Client: The target is a phage head-tail connector protein from Bacillaceae: MALVEDVATIGQIDKLKYAEYLSVMVPLLLEFAEDKCNNKFDGVDENGNLEPPTGVKVFIAESIKHNLSAQGITSRSMGSVSYSYDTDLPEKIVKHLKPYKKLRW

The starting nanobody, numbered sequentially along its chain, is: QVQLQESGGGLVQAGGSLRLSCAASGTISRIYVMGWYRQAPGKERELVASIASNGITNYADSVKGRFTISRDNAKNTVYLQMNSLKPEDTAVYYCAVFLLERGPPVPLYLYWGQGTQVTVSS

Co-folded model of the target and the binder:
Amino acid sequence: MALVEDVATIGQIDKLKYAEYLSVMVPLLLEFAEDKCNNKFDGVDENGNLEPPTGVKVFIAESIKHNLSAQGITSRSMGSVSYSYDTDLPEKIVKHLKPYKKLRW
Amino acid sequence: QVQLQESGGGLVQAGGSLRLSCAASGTISRIYVMGWYRQAPGKERELVASIASNGITNYADSVKGRFTISRDNAKNTVYLQMNSLKPEDTAVYYCAVFLLERGPPVPLYLYWGQGTQVTVSS
């Protein structure tokens, strides 16, 4: 199952209603997790779909839920729209990444 | 400013194929996500497929296995290969790009193309 679908399932996020938001935020939050962990989550499933560890998927799903409920506001107008996202996430969400952190030198 | 140039639309018989292209140009920061949306008469615009710079894709359920999105980062161009086309695929197809810019909070700007008509006859 593709990563966006997995995240939407874990977070109970309506993937039709939030398709546009998910298409941007899932890859952004994966990059955030990789930077935070000093790690690469490039493992794939049997179909070649990107398959990060479950805890990373939970982190992404919880981060999206947090931003949607708190500050995931999108304005739309003819021709352009903008999104903003908050990278200052609650510790209870960020701690899902703890098992995947690698040391830096 | 970003300009989007779409091409590849047209009329095709059911079971046929089309390849859509969209090139982004102008003063471009970082193009993070490129994708295709479509709108049929009387319906809301829906995601067809998207691809992020790190390779993550998202497909609508209705096109999985039939459509393939790809991108050429050197040309800032996204492609949609549409195979096994059905009459229900008839719509105006819009190219969309999300630009990632600097600043807190990190702003993302969405730009749309003008749209290209795809018509699938039965």

Consultant: All structures and binding effects here are computed estimates, untested by experiment.

Client: Is the mutant with Tyr32→Leu and Leu100→Trp predicted to be the better binder?

Consultant: No, predicted far worse. In CDR1, Tyr32 packs against and hydrogen-bonds with target Pro27, Leu28 and Glu31, while Leu100 in CDR3 rests on target Leu28. The mutant has no reliable pose, so losing the ring or adding bulk could be responsible. We keep the starting design.

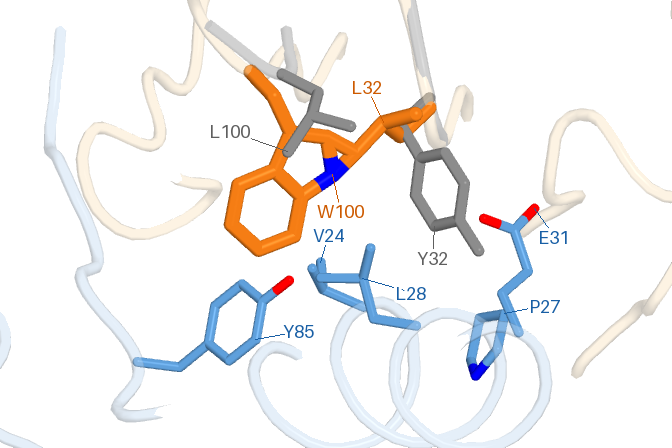
Tyr32→Leu and Leu100→Trp overlaid on the earlier pose, with old side chains gray, new ones orange, and target residues including Pro27, Leu28 and Glu31 blue. Only one of the repeated predictions is pictured each time, with dashes for its possible hydrogen bonds; only those that persist from model to model count as bonds in the text.

Client: Would Tyr32→Phe with Pro105→Val make a stronger or a weaker candidate?

Consultant: Much stronger, the prediction suggests. Phe32 gives up the hydrogen bonds but still covers target Pro27, Leu28 and Glu31, a partly greasy patch suited to a plain ring. Val105 in CDR3 meets target Ser84, as proline did. The contacts don't explain so large a gain or divide the credit. This becomes the working design.

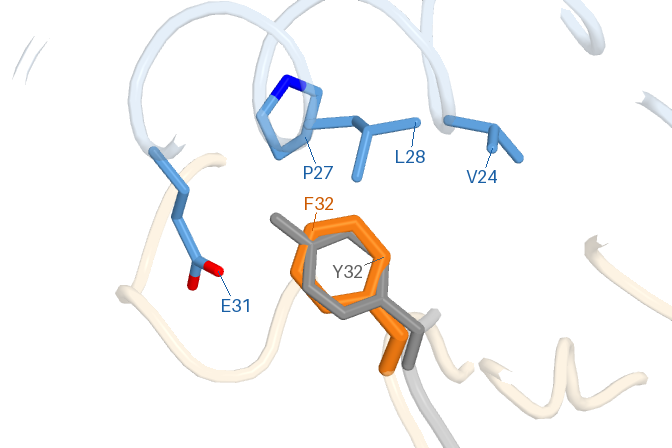
Tyr32→Phe beside target Pro27, Leu28 and Glu31.

Client: Would Arg30→Ser with Phe32→Tyr hurt the binder's grip?

Consultant: Yes, it is expected to weaken binding severely. Serine cannot make the salt bridge from CDR1's Arg30 to target Glu31, and tyrosine returns a hydroxyl to the ring beside target Pro27 and Leu28. No dependable pose emerges, and either swap could be the cause. Neither is kept.

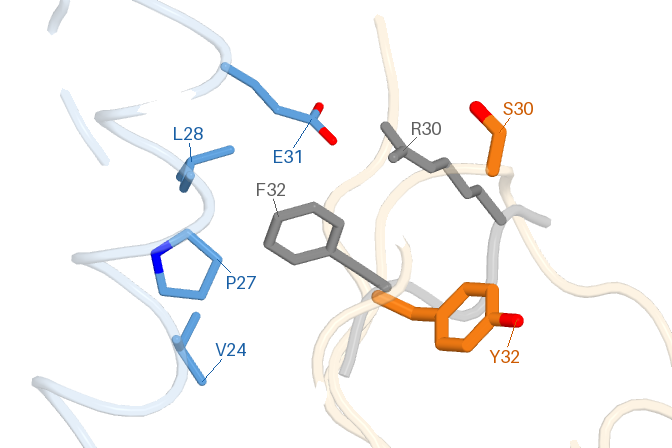
Arg30→Ser and Phe32→Tyr overlaid on the earlier pose, near target Pro27, Leu28 and Glu31.

Client: Is Ile56→Val predicted to bind better?

Consultant: Yes, predicted better. Ile56 in CDR2 reaches target Leu3, Pro27, Leu30 and Leu50, whereas valine touches only Pro27. Binder Val106 also loses a backbone hydrogen bond to target Tyr85. Fewer contacts don't explain a gain, though the smaller side chain may sit more comfortably. Val56 joins the working design.

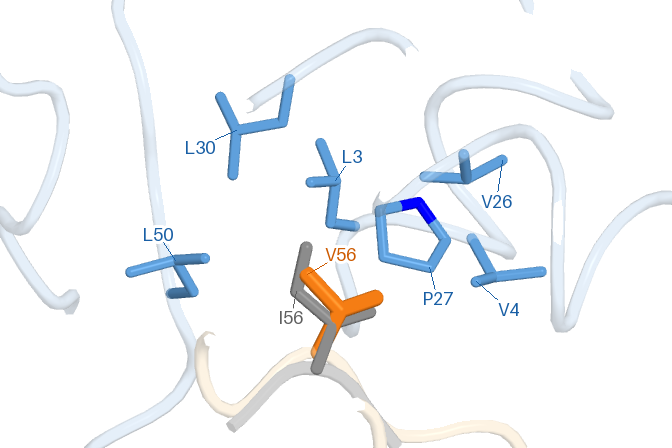
Ile56→Val among target Leu3, Pro27, Leu30 and Leu50.

Client: Would Val105→Pro be a stronger or a weaker candidate?

Consultant: Far weaker, as modelled. Valine packs against target Ser84, but proline only grazes target Asp86. The pose shifts, and binder Val106 leaves target Leu28. Proline restricts the backbone, so it may hold CDR3 in a less suitable shape. This lone reversal suggests valine contributed to the earlier gain, and it stays.

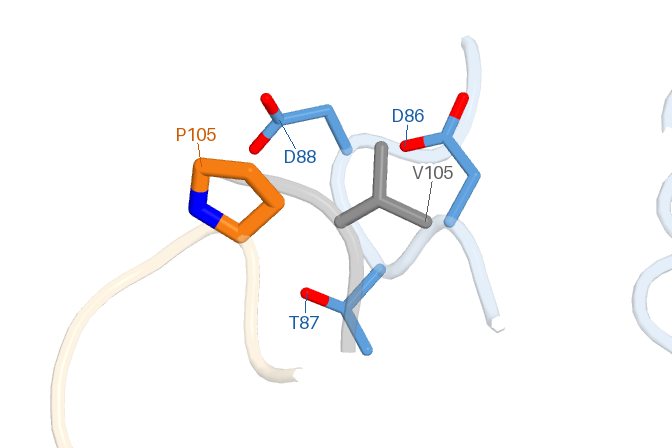
Val105→Pro near target Asp86, Thr87 and Asp88, with the old binder overlaid on the new pose.

Client: Would Val105→Pro together with Tyr111→Asp hurt the grip?

Consultant: Yes, predicted binding falls sharply. Position 105 trades its packing on target Ser84 for a glancing touch on target Tyr85. Binder Tyr111 has no steady contact, and aspartate merely brushes target Gly79. In the shifted pose, binder Leu100 gains target Leu28, but binder Val106 loses it. Proline alone gives a large drop, so the aspartate's effect is unclear. We keep neither.

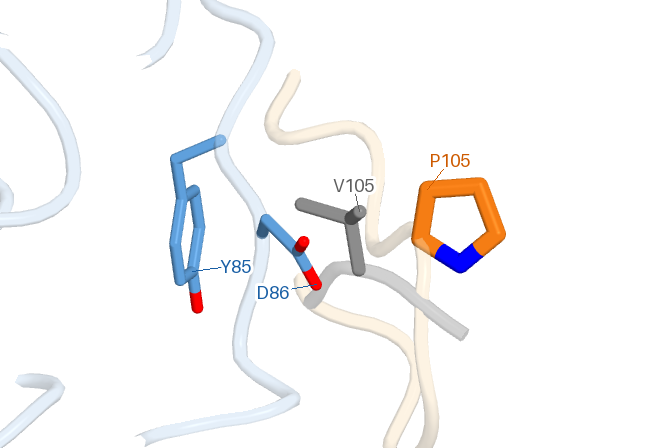
Val105→Pro near target Tyr85 and Asp86, with the old binder overlaid on the new pose.

Client: Is the Thr57→His, Leu110→Ile mutant predicted to be better?

Consultant: No, predicted much worse. His57 in CDR2 loses threonine's faint touch on target Val4. Ile110 in CDR3 keeps leucine's packing and backbone hydrogen bond with target Val81 and adds target Tyr83. Elsewhere, binder Asn58 and Val106 lose target Ser23 and Leu28, respectively. These modest changes hardly account for the drop. The working design stands.

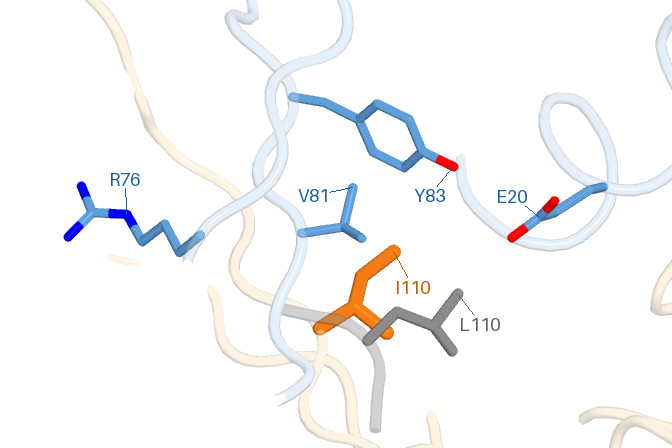
Leu110→Ile beside target Val81 and Tyr83.

Client: Would Val106→Asn with Pro107→Asp be stronger or weaker?

Consultant: Neither; the prediction is about equivalent. In CDR3, Val106 packs on target Leu28 and Tyr85; asparagine keeps only Tyr85 but hydrogen-bonds to it. Pro107 scarcely meets target Tyr83, while aspartate hydrogen-bonds to target Ser84. Binder Arg102 gains a salt bridge to target Glu31, and binder Val105 loses its packing. Polar gains seem to offset the packing losses, and the pair isn't adopted.

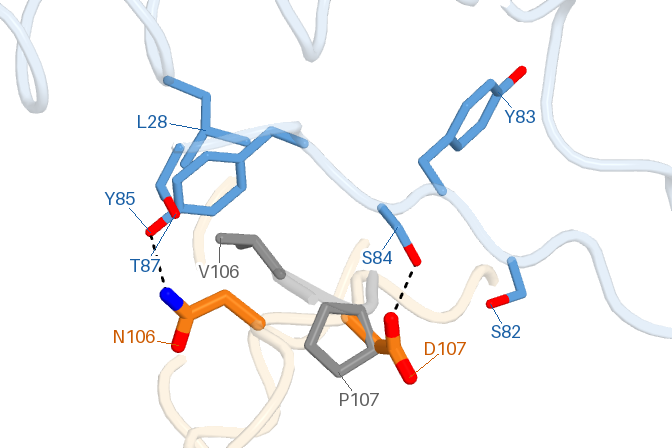
Val106→Asn and Pro107→Asp near target Leu28, Ser84 and Tyr85.

Client: Would Leu108→Phe hurt the grip?

Consultant: Yes, a major weakening is predicted. Leu108 in CDR3 packs against target Val24 and Tyr83 and shares a backbone hydrogen bond with Tyr83. With phenylalanine, no convincing pose appears. Both are hydrophobic, so the rigid ring's size or shape is the likely trouble. Leucine stays.

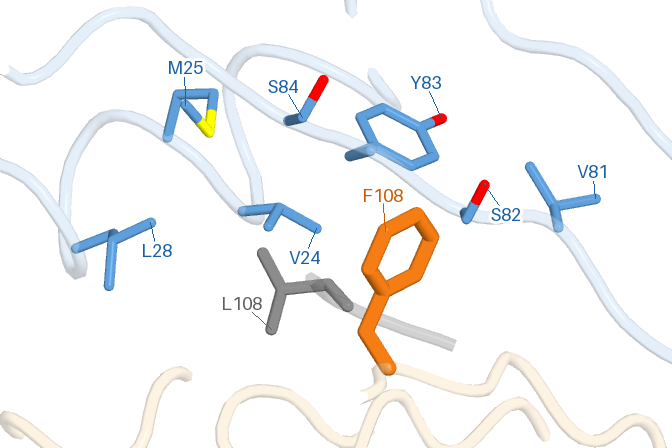
Leu108→Phe overlaid on the earlier pose, near target Val24 and Tyr83.

Client: Is Phe32→Tyr with Phe98→Met predicted to be the better binder?

Consultant: No, predicted far worse. Phe32 lies on target Pro27, Leu28 and Glu31, and Phe98 in CDR3 on target Glu20, Val24 and Tyr83. The mutant cannot be placed reliably. Both returns to Tyr32 fare badly, which hints that the hydroxyl is unhelpful, but each comes with another swap. Neither swap carries forward.

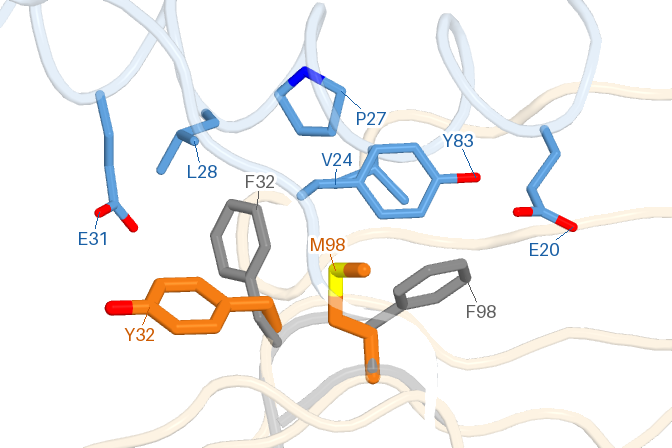
Phe32→Tyr and Phe98→Met overlaid on the earlier pose, near target Val24, Pro27, Leu28 and Tyr83.

Client: Would Pro107→Trp with Tyr109→Asn be stronger or weaker?

Consultant: Neither; it models as comparable. Tryptophan packs on target Ser82 and Ser84, where proline only skims target Tyr83. Asn109 replaces tyrosine's packing on target Ser82 with a hydrogen bond, and binder Val105 leaves target Ser84. This serine-rich loop appears to accept quite varied partners. The working design is unchanged.

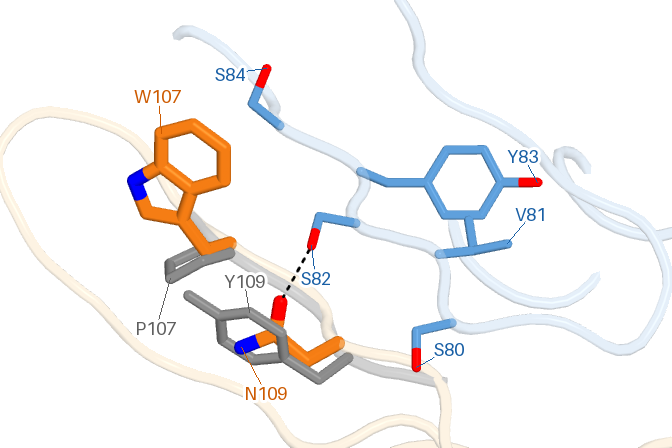
Pro107→Trp and Tyr109→Asn along target Ser82, Tyr83 and Ser84.

Client: Would Asn58→Tyr with Phe98→Asn hurt the grip?

Consultant: No, it is expected to improve it. In CDR2, Asn58 touches target Val4 and Ser23 and hydrogen-bonds to the backbone of target Ala19; tyrosine instead spreads over target Lys15, Ala19 and Ser23. Asn98 keeps target Val24, gives up target Glu20, and turns packing on target Tyr83 into a hydrogen bond. The pose shifts, bringing binder Leu47 and Leu108 onto target Glu20 and binder Leu100 onto target Leu28, while some other packing is lost. The broader ring and the new polar partner may both help. Both enter the working design.

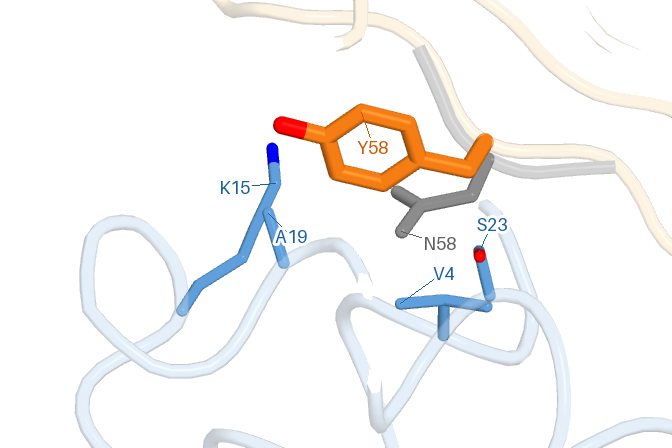
Asn58→Tyr beside target Val4, Lys15, Ala19 and Ser23.

Client: Is Val56→Lys with Val106→Ala predicted to bind better?

Consultant: No, predicted much worse. Lysine leaves target Pro27 for target Leu30 and Leu50, forms salt bridges with target Glu34 and Asp42, and hydrogen-bonds to the backbone of target Phe41. Ala106 lacks valine's backbone bond to target Val81 and just brushes target residues 83 to 85. The pose is different, so those attractive salt bridges may come at the expense of the established fit. Both valines stay.

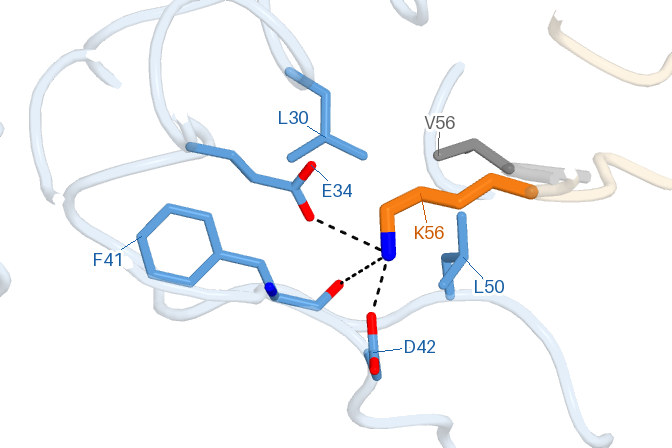
Val56→Lys near target Glu34, Phe41 and Asp42, with the old binder overlaid on the new pose.

Client: Would Val56→Phe with Leu108→Phe be stronger or weaker?

Consultant: Far weaker, by prediction. Phe56 adds target Leu3, Val4, Val26 and Leu50 to valine's Pro27 contact. Phe108 keeps target Tyr21, Val24 and Tyr83, gaining Met25 and a backbone bond to Tyr83 but losing Glu20 and Val81. As the pose shifts, binder Tyr58 leaves target Lys15 and Ala19, and binder Asn98 loses its hydrogen bond. Bulk may push the binder out of place, although Phe108 already fares badly alone, leaving Phe56's share uncertain. Neither is kept.

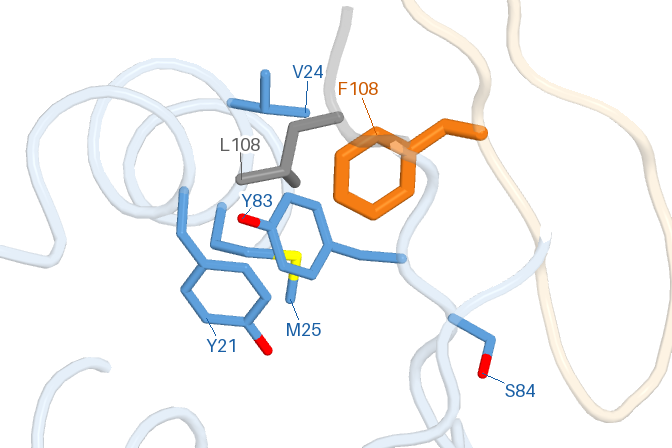
Leu108→Phe near target Tyr21, Val24, Met25 and Tyr83, with the old binder overlaid on the new pose.

Client: Would Thr57→Met with Leu108→Met hurt the grip?

Consultant: No, predicted binding holds steady. Met57 remains peripheral, grazing target Val4, as threonine does, and target Asn49. Met108 keeps target Glu20, Tyr21, Val24 and Tyr83, dropping only Val81, so a flexible hydrophobic chain seems able to stand in for leucine. Packing on target Glu20 passes from binder Tyr37 and Leu47 to binder Tyr109. The working design stands.

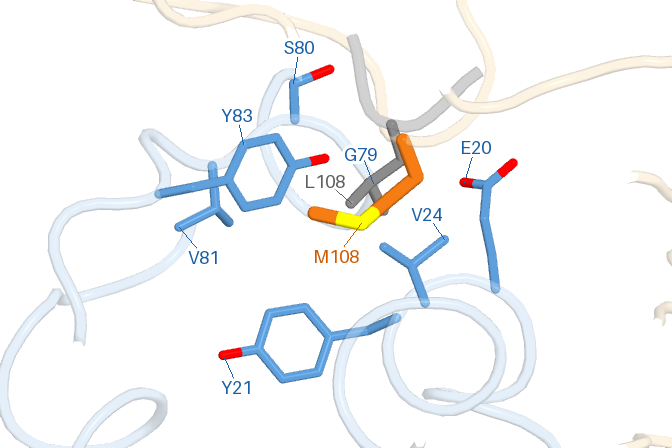
Leu108→Met among target Glu20, Tyr21, Val24 and Tyr83.

Client: Is Val106→Leu with Leu108→Asp predicted to be better?

Consultant: No, predicted far worse. Leu106 packs on target Val81 and Ser82 but lacks valine's backbone hydrogen bond. Asp108 gives up leucine's packing and puts a negative charge near target Glu20. The pose shifts, and binder Asn98 loses its bond to target Tyr83. Repulsion and lost hydrophobic contact are plausible causes, though the swaps aren't separated. We keep neither.

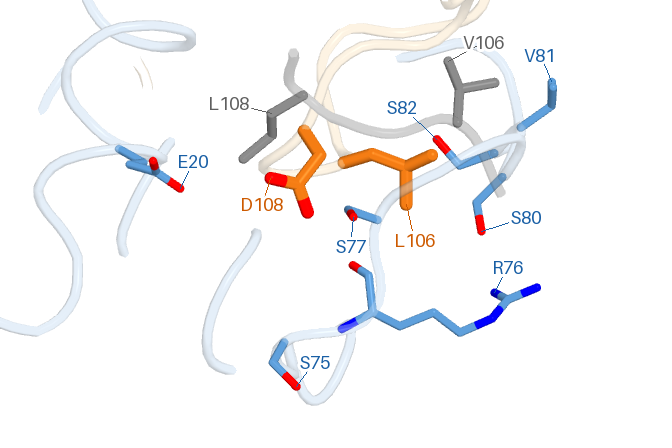
Val106→Leu and Leu108→Asp near target Glu20, Val81 and Ser82.

Client: Which design comes out best overall?

Consultant: The one carrying Tyr32→Phe, Ile56→Val, Asn58→Tyr, Phe98→Asn and Pro105→Val. It is predicted to bind far better than the start, with a confidently modelled interface: QVQLQESGGGLVQAGGSLRLSCAASGTISRIFVMGWYRQAPGKERELVASIASNGVTYYADSVKGRFTISRDNAKNTVYLQMNSLKPEDTAVYYCAVNLLERGPVVPLYLYWGQGTQVTVSS

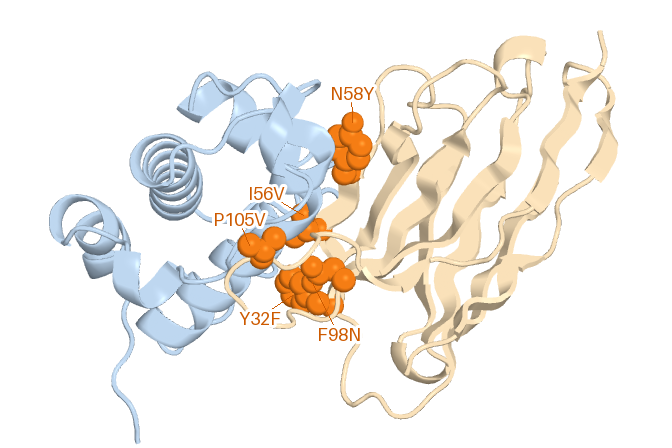
The whole final complex, with the target pale blue, the binder pale orange and side chains that differ from the start as orange spheres.

Client: What does this target want from a binder?

Consultant: The predictions favor covering the target's helical face from Ala19 to Glu31, along with its loop around Val81 and Tyr83. Binder position 108 spans both and suits leucine or, apparently, methionine. Binder Phe32, Val56 and Leu100 supply hydrophobic cover for target Pro27 and Leu28, with valine preferred over isoleucine at 56. Binder Tyr58 and Asn98 are favored as a pair, a ring over target Ala19 and Ser23 and a hydrogen-bond partner for target Tyr83. The best model also retains salt bridges from binder Arg30, Asp61 and Lys64 to target Glu31, Lys15 and Glu5, respectively.

On the binder, the predictions disfavor proline in place of Val105 and phenylalanine at 108. From paired swaps alone, they also caution against aspartate at 108, long or bulky residues at 56 and tyrosine at 32. Positions 107 and 109 look more tolerant before the pose shift that comes with Tyr58 and Asn98. Throughout, extra contacts alone are a poor guide to predicted binding.